The site on this bacterial uridine/cytidine kinase asks one binder to satisfy very different chemistries. A glycine-rich loop, of the kind that binds phosphate, lies near a cluster of acids and arginines, while neighbouring strands present aromatic and aliphatic side chains. The binder is a nanobody, numbered sequentially along its chain rather than by an antibody scheme.

Target sequence: MPLLIGIAGGSASGKTTLAHGLVHELGPERVLWLLQDSYYRELGGLTLEQRALHNFDHPDAFETPLLCRHLDELLAGGEVVVPEYDYTTHLRKHTGVRCQAREFILLDGILVLHEPELRARMGLKVYMDSEPRICLQRRIDRDTVYRARTEEEVIRQFTTQVEPMYRQYVEPSKQYADIVIADGTTKEKAVQDVLRRLSQ

Starting nanobody: QVQLQESGGGLVQAGGSLRLSCAASGTISNIQISGWYRQAPGKQREWVAGIDREGDIDYADFVKGRFTISRDNAKNTVFLQMNSLKPEDTAVYYCNRHRAGLTLDNSPWGKGTQVTVSS

The predicted pose of the binder on its target:
Amino acid sequence: MPLLIGIAGGSASGKTTLAHGLVHELGPERVLWLLQDSYYRELGGLTLEQRALHNFDHPDAFETPLLCRHLDELLAGGEVVVPEYDYTTHLRKHTGVRCQAREFILLDGILVLHEPELRARMGLKVYMDSEPRICLQRRIDRDTVYRARTEEEVIRQFTTQVEPMYRQYVEPSKQYADIVIADGTTKEKAVQDVLRRLSQ
Amino acid sequence: QVQLQESGGGLVQAGGSLRLSCAASGTISNIQISGWYRQAPGKQREWVAGIDREGDIDYADFVKGRFTISRDNAKNTVFLQMNSLKPEDTAVYYCNRHRAGLTLDNSPWGKGTQVTVSS
């Protein structure tokens, strides 16, 4: 029977690192890794400029009922077609990815623990607890060197969308976690903490 | 199907640098993480570095401070800048684009590029 593991936390909090470690330790063929962001709502009635101003860090940005239906099918051992999302146009593509259930399903997203319907389907709830100001500095250092974005653009998005949504919706969802991974925890220790809980 | 092609490998003396590239033949949607892996003879493939769809980056401890991952979305290319190379970095380096909904093994992989670091 498939087991759903939810991994939440702010951007740059180490969710990717934990998920990668789990894929390798559980066995790459045994793990299906899903993104909450694959389930952004369709915005096809809006212009590109309007879509670019949309707050994708708000809980309403996600088509959660669809994600829940897909998780129900996967937890029953079935198959779904996961939506494909184009981050440059902010539109759902017409194609999807055919996904088969695996023994482990990792659901990765900043707001996966915020939604009670998603939590109800999880066998384990993990929260990556990093301060968003620390994560912002990591992002500035990286994005200004490697991505042709200005520091001003990175800071403006953080202050107007990312941090407010983090404080209002992401950070409070920590209360629902079975495991809270503190900032500074090594990848190896974080993975072992999760594996220990899976064996119980 | 989208194909991945690594380039930039070769022979270098210890302390030297190499820059690997991984070009995709087309756009790949729903990528969780674009990553670099390596495999030395007789050893298991090990993760080196990754950059996710939001641009968040992480490194294996054994390369932290020496290697830098980056990407150019317009060219569908991911890079690995490798500085201060050591003989133990000798391996075949592979790139991967782990797609949502696929297992790691069923996601696209490149064919690999050899990196050899002489002492």

Every structure here, and every verdict on whether binding rises, falls or holds, comes from computation rather than measurement.

## Design 1: S29N/G101R

S29N/G101R pushes predicted binding far below that of the starting nanobody. Originally, Ser29 in CDR1 hydrogen-bonds to target Glu84, and Gly101 in CDR3 pairs backbone to backbone with target Trp33. The variant has no reliable pose, so new contacts cannot be read. Arginine may be too large for such a close approach, though the two substitutions cannot be separated.

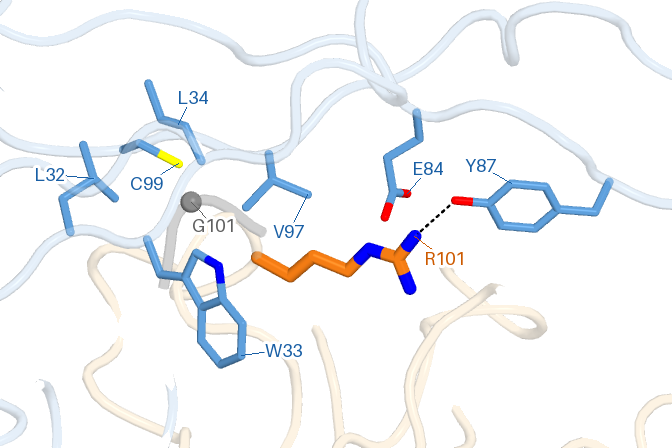
G101R near target Leu32, Trp33, Leu34 and Val97, with the old side chain gray, the new one orange and target residues blue. In every panel, a dashed line is a polar contact in that particular model; the text counts only contacts that most of the models share.

## Design 2: L102H/T103F

The L102H/T103F variant is predicted to be a worse binder than the start. In the starting CDR3, Leu102 rests on target Val97 and Thr103 on target Arg102. Histidine brings polarity to a hydrophobic contact and phenylalanine adds bulk, but the modelled placement is too uncertain to show which matters.

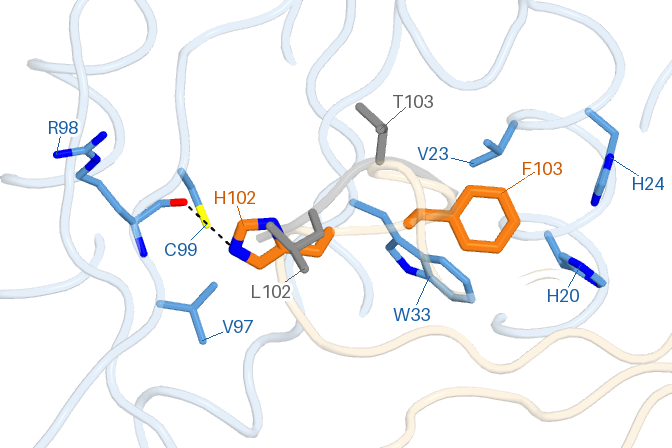
L102H/T103F with target Val23, Trp33, Val97 and Arg98.

## Design 3: I33N/R99Q/L104F

With I33N/R99Q/L104F, the nanobody is expected to bind much less readily. The substitutions remove CDR1 Ile33 from target Thr16, His20 and Trp33, neutralize the CDR3 arginine that pairs with target Glu84, and enlarge the leucine against target Val23 and Pro28. Any could be costly, and no trustworthy complex emerges to distinguish them.

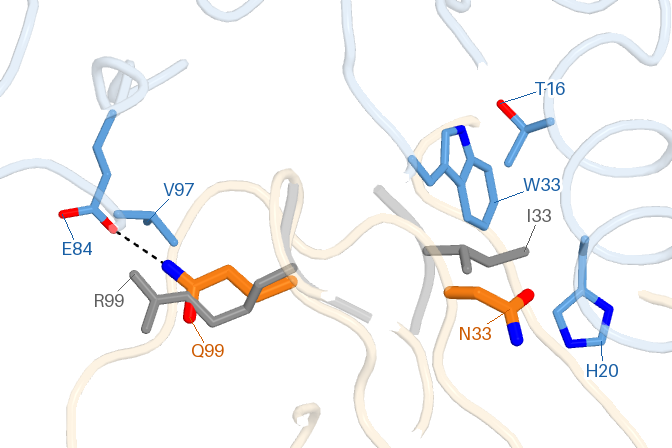
I33N/R99Q with target Thr16, His20, Trp33 and Glu84.

## Design 4: N30S/R53H

For N30S/R53H, predicted binding goes up, making this the best design so far. In CDR1, Asn30 hydrogen-bonds to the backbone of target Pro83 and Tyr85, whereas Ser30 bonds to target Glu84. In CDR2, His53 replaces the arginine's salt bridge to target Asp37 with a hydrogen bond. The pose shifts, and binder Ser29 leaves target Glu84 to bond with Asp86 and the Tyr87 backbone. The shorter side chains may let the loops settle better.

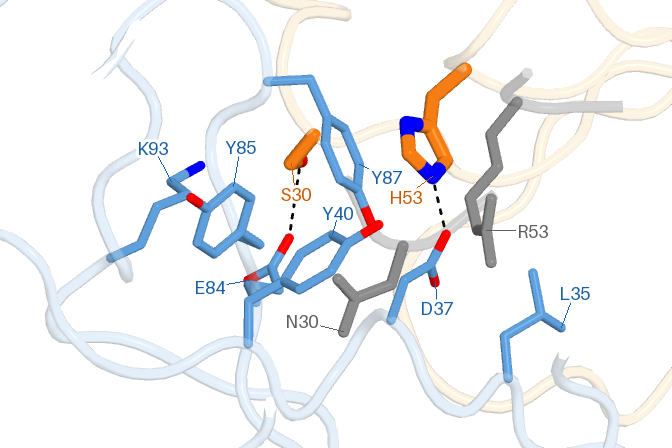
N30S/R53H with target Asp37, Glu84, Tyr85 and Tyr87.

## Design 5: E54R/D58E/D105Y

The E54R/D58E/D105Y variant is modelled as engaging the target more strongly than design 4, and is carried forward. In CDR2, Glu54 pairs with target Arg147; Arg54 instead forms salt bridges with target Asp37 and Asp57 and a hydrogen bond to Tyr40. Glu58 keeps the aspartate's bond to target Thr17 and also reaches the backbone of Gly14 and Thr17, plausibly sitting where a phosphate would. In CDR3, Tyr105 gives up a salt bridge to target Arg102 and lies against Val23 and Pro28. The credit belongs to the set.

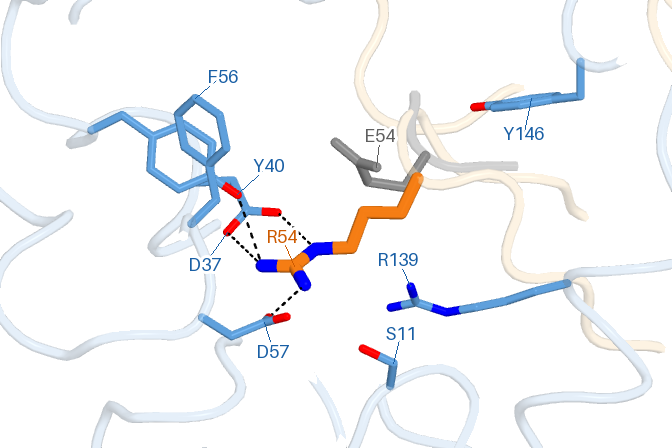
E54R with target Asp37, Tyr40, Asp57 and Arg139.

## Design 6: I33P/D56F

I33P/D56F drives computed binding sharply down from design 5. Ile33 nestles against target Thr16, Trp33 and Leu35, while proline makes no lasting contact. In CDR2, Phe56 reaches target Val154 and Val162 but forfeits the aspartate's salt bridge to Arg139. The pose moves and binder Ser29 loses its hydrogen bonds, so the new hydrophobic contacts apparently fail to compensate.

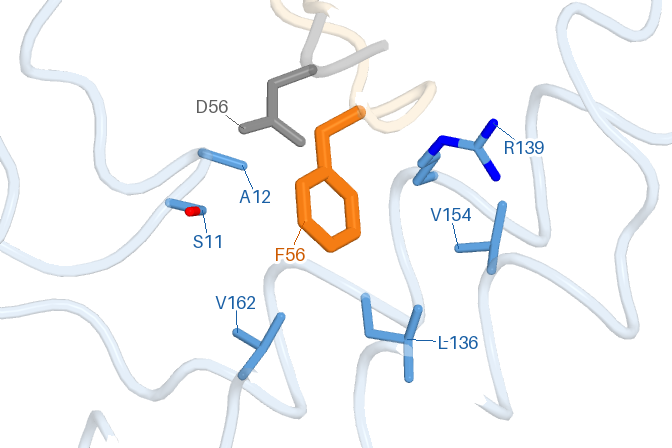
D56F with target Ser11, Arg139, Val154 and Val162.

## Design 7: D56L/H98F

D56L/H98F gives a worse predicted binder than design 5. Leu56 still touches target Ser11 but cannot pair with Arg139. In CDR3, Phe98 stays against target Trp33 but lacks the histidine's hydrogen bond to that residue's backbone. Binder Arg54 also loses its bridge to target Asp37. Both substitutions remove a polar group that has a partner, a likely source of the loss.

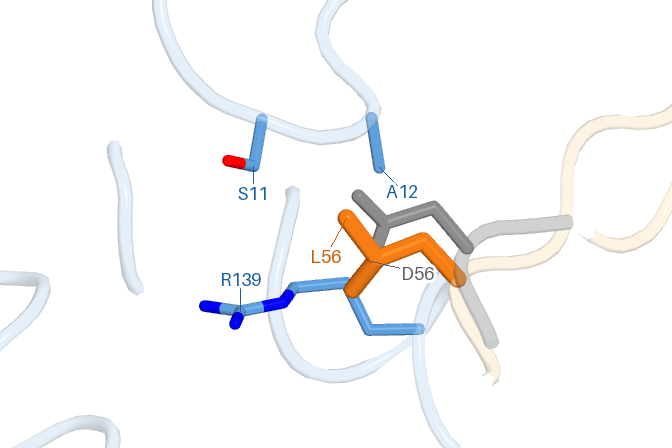
D56L with target Ser11, Ala12 and Arg139.

## Design 8: A100P/Y105N

Carrying A100P/Y105N, the nanobody is expected to bind more readily than design 5, and becomes the best design so far. Ala100 touches target Val82, Glu84 and Val97; Pro100 sits on Leu35 instead and may stiffen CDR3. Asn105 keeps the tyrosine's contact with target Pro28, leaves Val23 and hydrogen-bonds to Glu29. The pose shifts, and CDR1 now pairs backbones through Ser30 and target Tyr85, rather than Ser29 and target Tyr87.

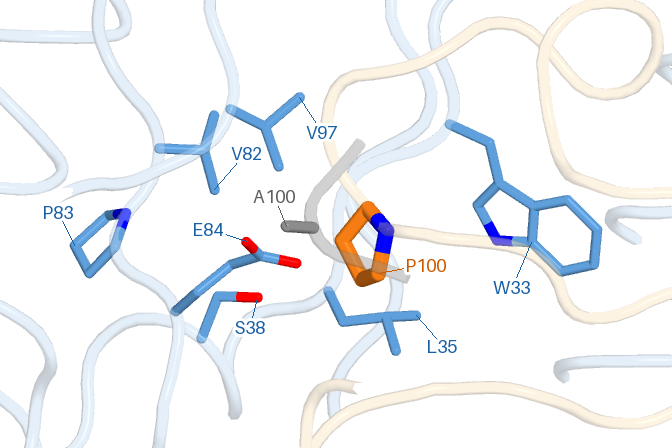
A100P with target Leu35, Val82, Glu84 and Val97.

## Design 9: I28N/D56V/L102G

With I28N/D56V/L102G, predicted binding drops far below design 8. CDR1 Ile28 lies against target Tyr87, but asparagine finds no stable partner. Val56 still touches target Ser11 and Ala12, without the aspartate's hydrogen bonds to them or its salt bridge, which in design 8 is to Arg142. Gly102 has no side chain to cover target Val97. All three loops give something up, and the pose changes.

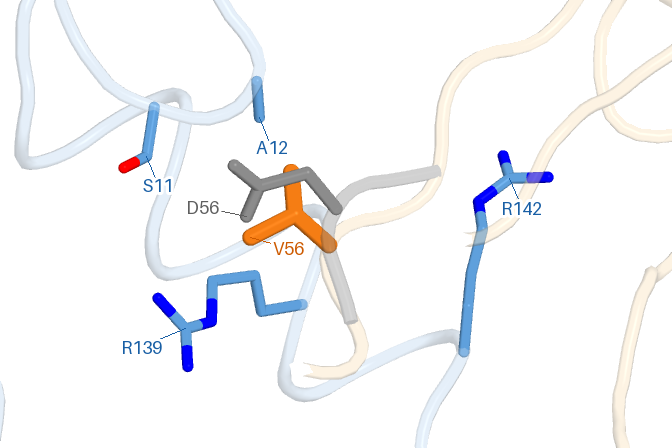
D56V with target Ser11, Ala12, Arg139 and Arg142.

## Design 10: G55H/D56E/G101I

The G55H/D56E/G101I variant is computed to engage the target far less strongly than design 8. CDR2 position 55 only grazes the target as either residue. Glu56 keeps the hydrogen bonds to target Ser11 and Ala12 and swaps Arg142 for Arg139. Where Gly101 only skims the strands, isoleucine presses on target Leu32, Val82, Val97 and Cys99. Binder His98 loses its bond to the target backbone and Leu102 leaves target Val97, suggesting that the bulk displaces CDR3.

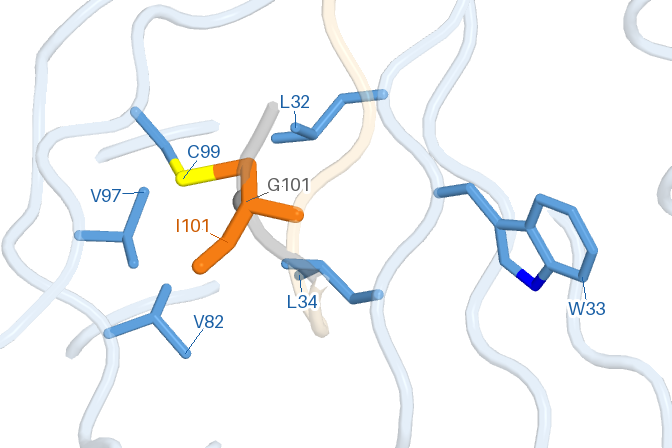
G101I with target Leu32, Val82, Val97 and Cys99.

## Design 11: D56E/G101I

D56E/G101I likewise pushes predicted binding steeply down from design 8, so the previous loss does not require G55H. Glu56 holds its hydrogen bonds but now makes no salt bridge, and Ile101 contacts only target Val97. Binder Arg54 loses its backbone bond to target Arg142. The longer acid, the filled glycine position or both may be responsible.

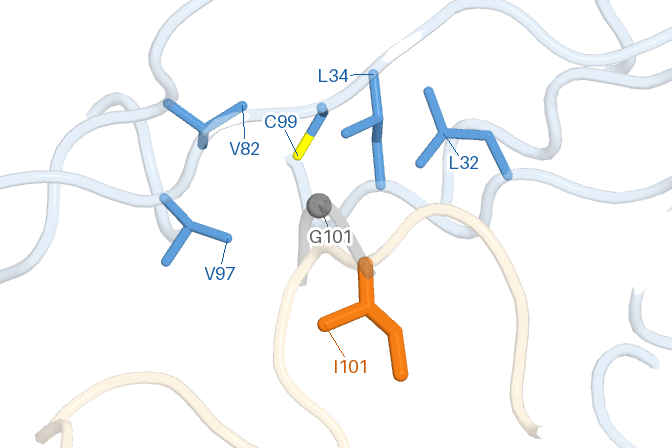
G101I with target Leu32, Leu34, Val82 and Val97.

## Design 12: E58M/L104V

E58M/L104V is predicted to be a worse binder than design 8. Met58 lies against target Thr16 and Thr17 but makes none of the glutamate's hydrogen bonds to the backbone of Gly14, Lys15 and Thr17. Val104 preserves the leucine's contact with target Val23 and adds Trp33. The missing carboxylate is the likelier cause, since a loop lined with backbone amides suits an anion.

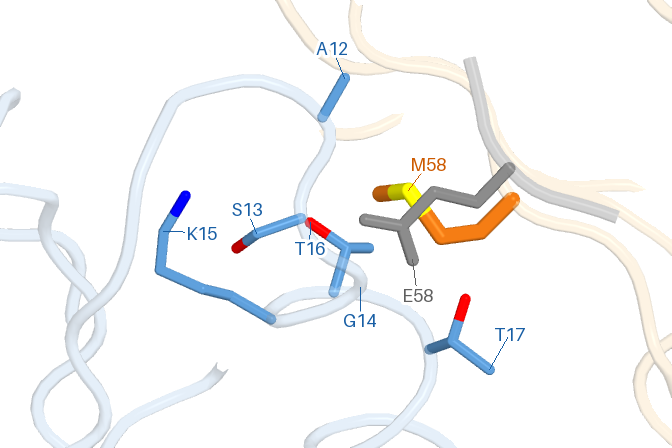
E58M with target Gly14, Lys15, Thr16 and Thr17.

## Design 13: Q32F/H98Y/P100Y

Given Q32F/H98Y/P100Y, the nanobody is expected to bind far less readily than design 8. CDR1 Gln32 merely brushes target Tyr87, and phenylalanine finds no consistent contact. Tyr98 retains the histidine's bond to the target Trp33 backbone, while Tyr100 spreads from target Leu35 onto Trp33 and Leu34. Binder Ile33 loses target Leu35, hinting at crowding, but the contacts do not explain so large a drop.

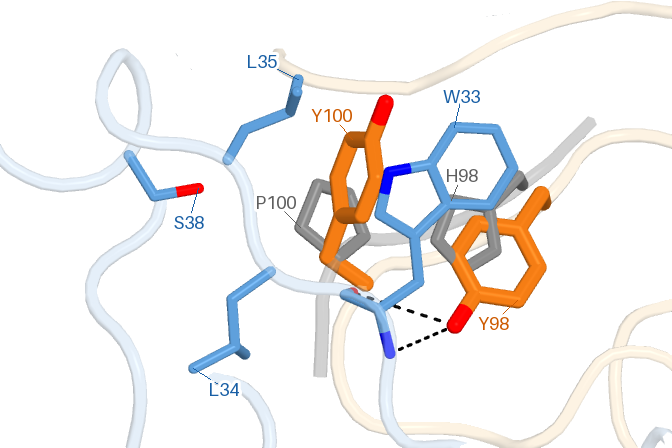
H98Y/P100Y with target Trp33, Leu34 and Leu35.

## Design 14: D56I/G101M

For D56I/G101M, computed binding falls a long way below design 8. Ile56 keeps only a contact with target Ala12, shedding the aspartate's polar interactions. Met101 fills in against target Val82, Val97 and Cys99, while binder His98 and Leu102 lose the same interactions as in design 10. Even a flexible side chain seems to disturb its neighbours here.

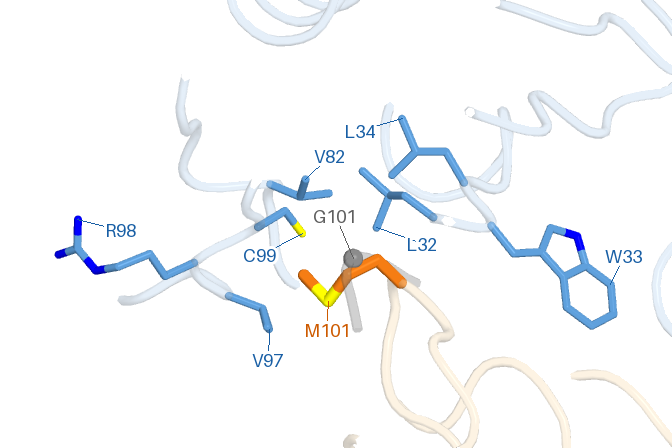
G101M with target Trp33, Val82, Val97 and Cys99.

## Design 15: S30T/I33L

The S30T/I33L variant engages the target less strongly than design 8 in the prediction. Thr30 touches target Glu84 and Lys93 but lacks the serine's backbone pairing with Tyr85. Leu33 keeps target Trp33 and Leu35 but loses the isoleucine's contact with Thr16. Both substitutions are conservative, which suggests that CDR1 is sensitive to side-chain shape.

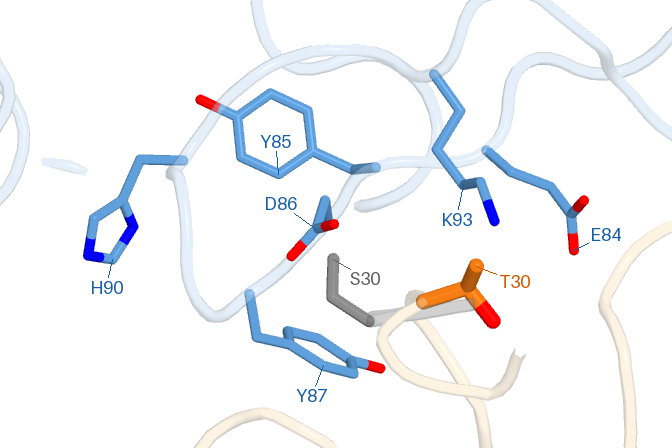
S30T with target Glu84, Tyr85, Tyr87 and Lys93.

## Design 16: H53Y/L102V

H53Y/L102V sends predicted binding far below design 8. Tyr53 keeps the histidine's hydrogen bond to target Asp37, and adds contact with Tyr87 and a backbone bond to Arg147. The shorter Val102 scarcely reaches target Val97, and binder Ser30 trades its backbone pairing with target Tyr85 for bonds to Glu84 and Lys93. These losses may outweigh the gains, though they hardly account for the size of the fall.

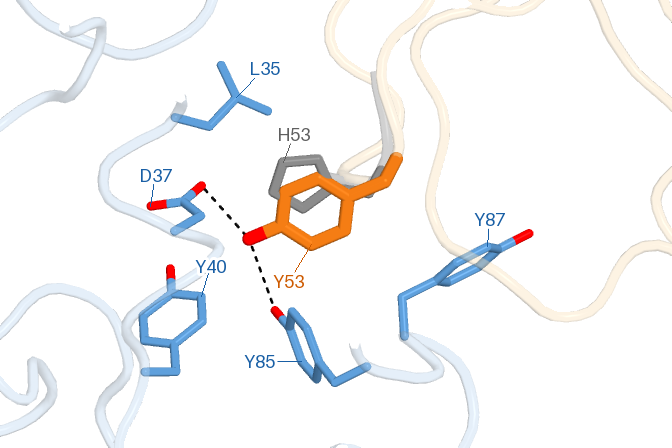
H53Y with target Asp37, Tyr40, Tyr85 and Tyr87.

## Design 17: I28L/N105Y

I28L/N105Y is predicted to be about as good a binder as design 8, which remains the best design so far. Leu28 lies on target Tyr87 just as isoleucine does. Tyr105 touches target Pro28 and Glu29 without the asparagine's hydrogen bond. Unless the effects cancel, both positions have some latitude, pointing to Pro100 as the likelier source of design 8's gain.

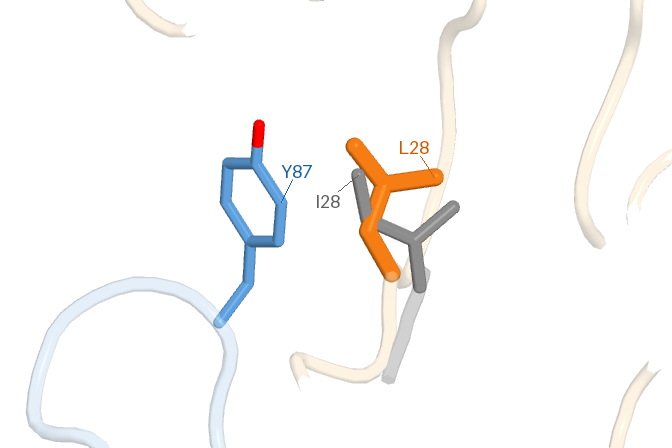
I28L with target Tyr87.

## Design 18: I28F/G101S

With I28F/G101S, predicted binding is much lower than for design 8. Phe28 keeps the contact with target Tyr87, and Ser101 meets target Val82, Val97 and Cys99. Little else changes, so the contacts leave the loss unexplained. Every replacement of Gly101 accompanies a large drop, suggesting a need for glycine's size or backbone freedom, although none is tested alone.

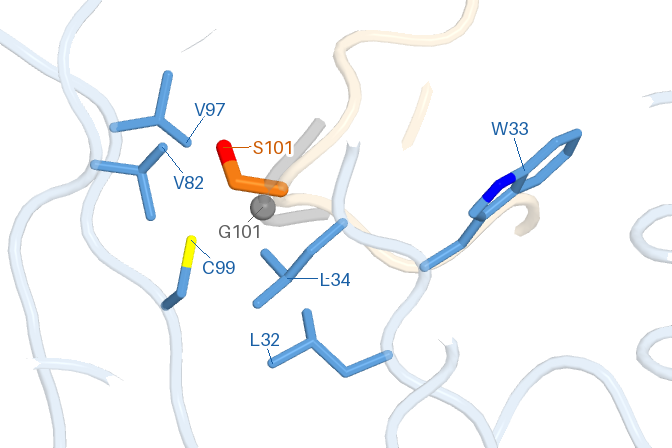
G101S with target Trp33, Val82, Val97 and Cys99.

## The overall best and what the target wants

Design 8 is the best overall, with a confidently modelled interface and far better predicted binding than the start. It carries N30S/R53H/E54R/D58E/A100P/D105N.

Final nanobody: QVQLQESGGGLVQAGGSLRLSCAASGTISSIQISGWYRQAPGKQREWVAGIDHRGDIEYADFVKGRFTISRDNAKNTVFLQMNSLKPEDTAVYYCNRHRPGLTLNNSPWGKGTQVTVSS

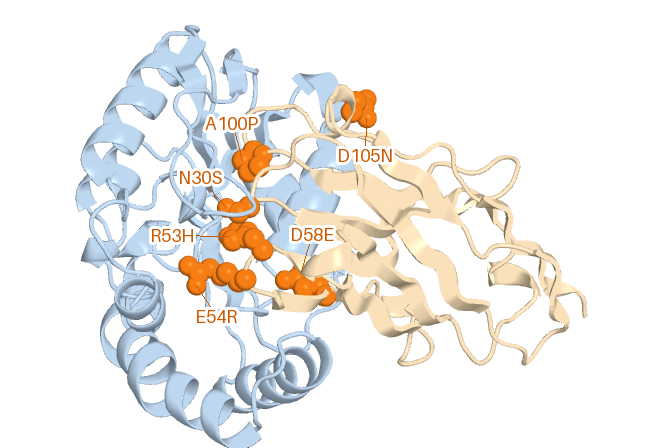
The whole final complex, with the target pale blue, the binder pale orange and side chains that differ from the start as orange spheres.

Because the substitutions come in groups, preferences at single positions are inferences. In CDR2, the predictions favor matched polar groups: Glu58 against the backbone of the target's glycine-rich loop, Asp56 between target Ser11, Ala12 and Arg142, and His53 and Arg54 facing target Asp37, with the arginine also reaching target Asp57. They disfavor hydrophobic replacements for either binder acid, and offer no support for glutamate at 56.

In CDR1, they favor an aliphatic residue at 28 on target Tyr87, a small Ser30 paired with the target Tyr85 backbone, and Ile33 against target Thr16, Trp33 and Leu35. In CDR3, they favor His98 bonded to the target Trp33 backbone, Arg99 paired with target Glu84, Pro100 on target Leu35, glycine at 101 and a full-length Leu102 on target Val97. Binder position 105 appears to accept asparagine or tyrosine. Above all, the predictions argue against adding a side chain at binder position 101 or exchanging a partnered polar group for hydrophobic bulk.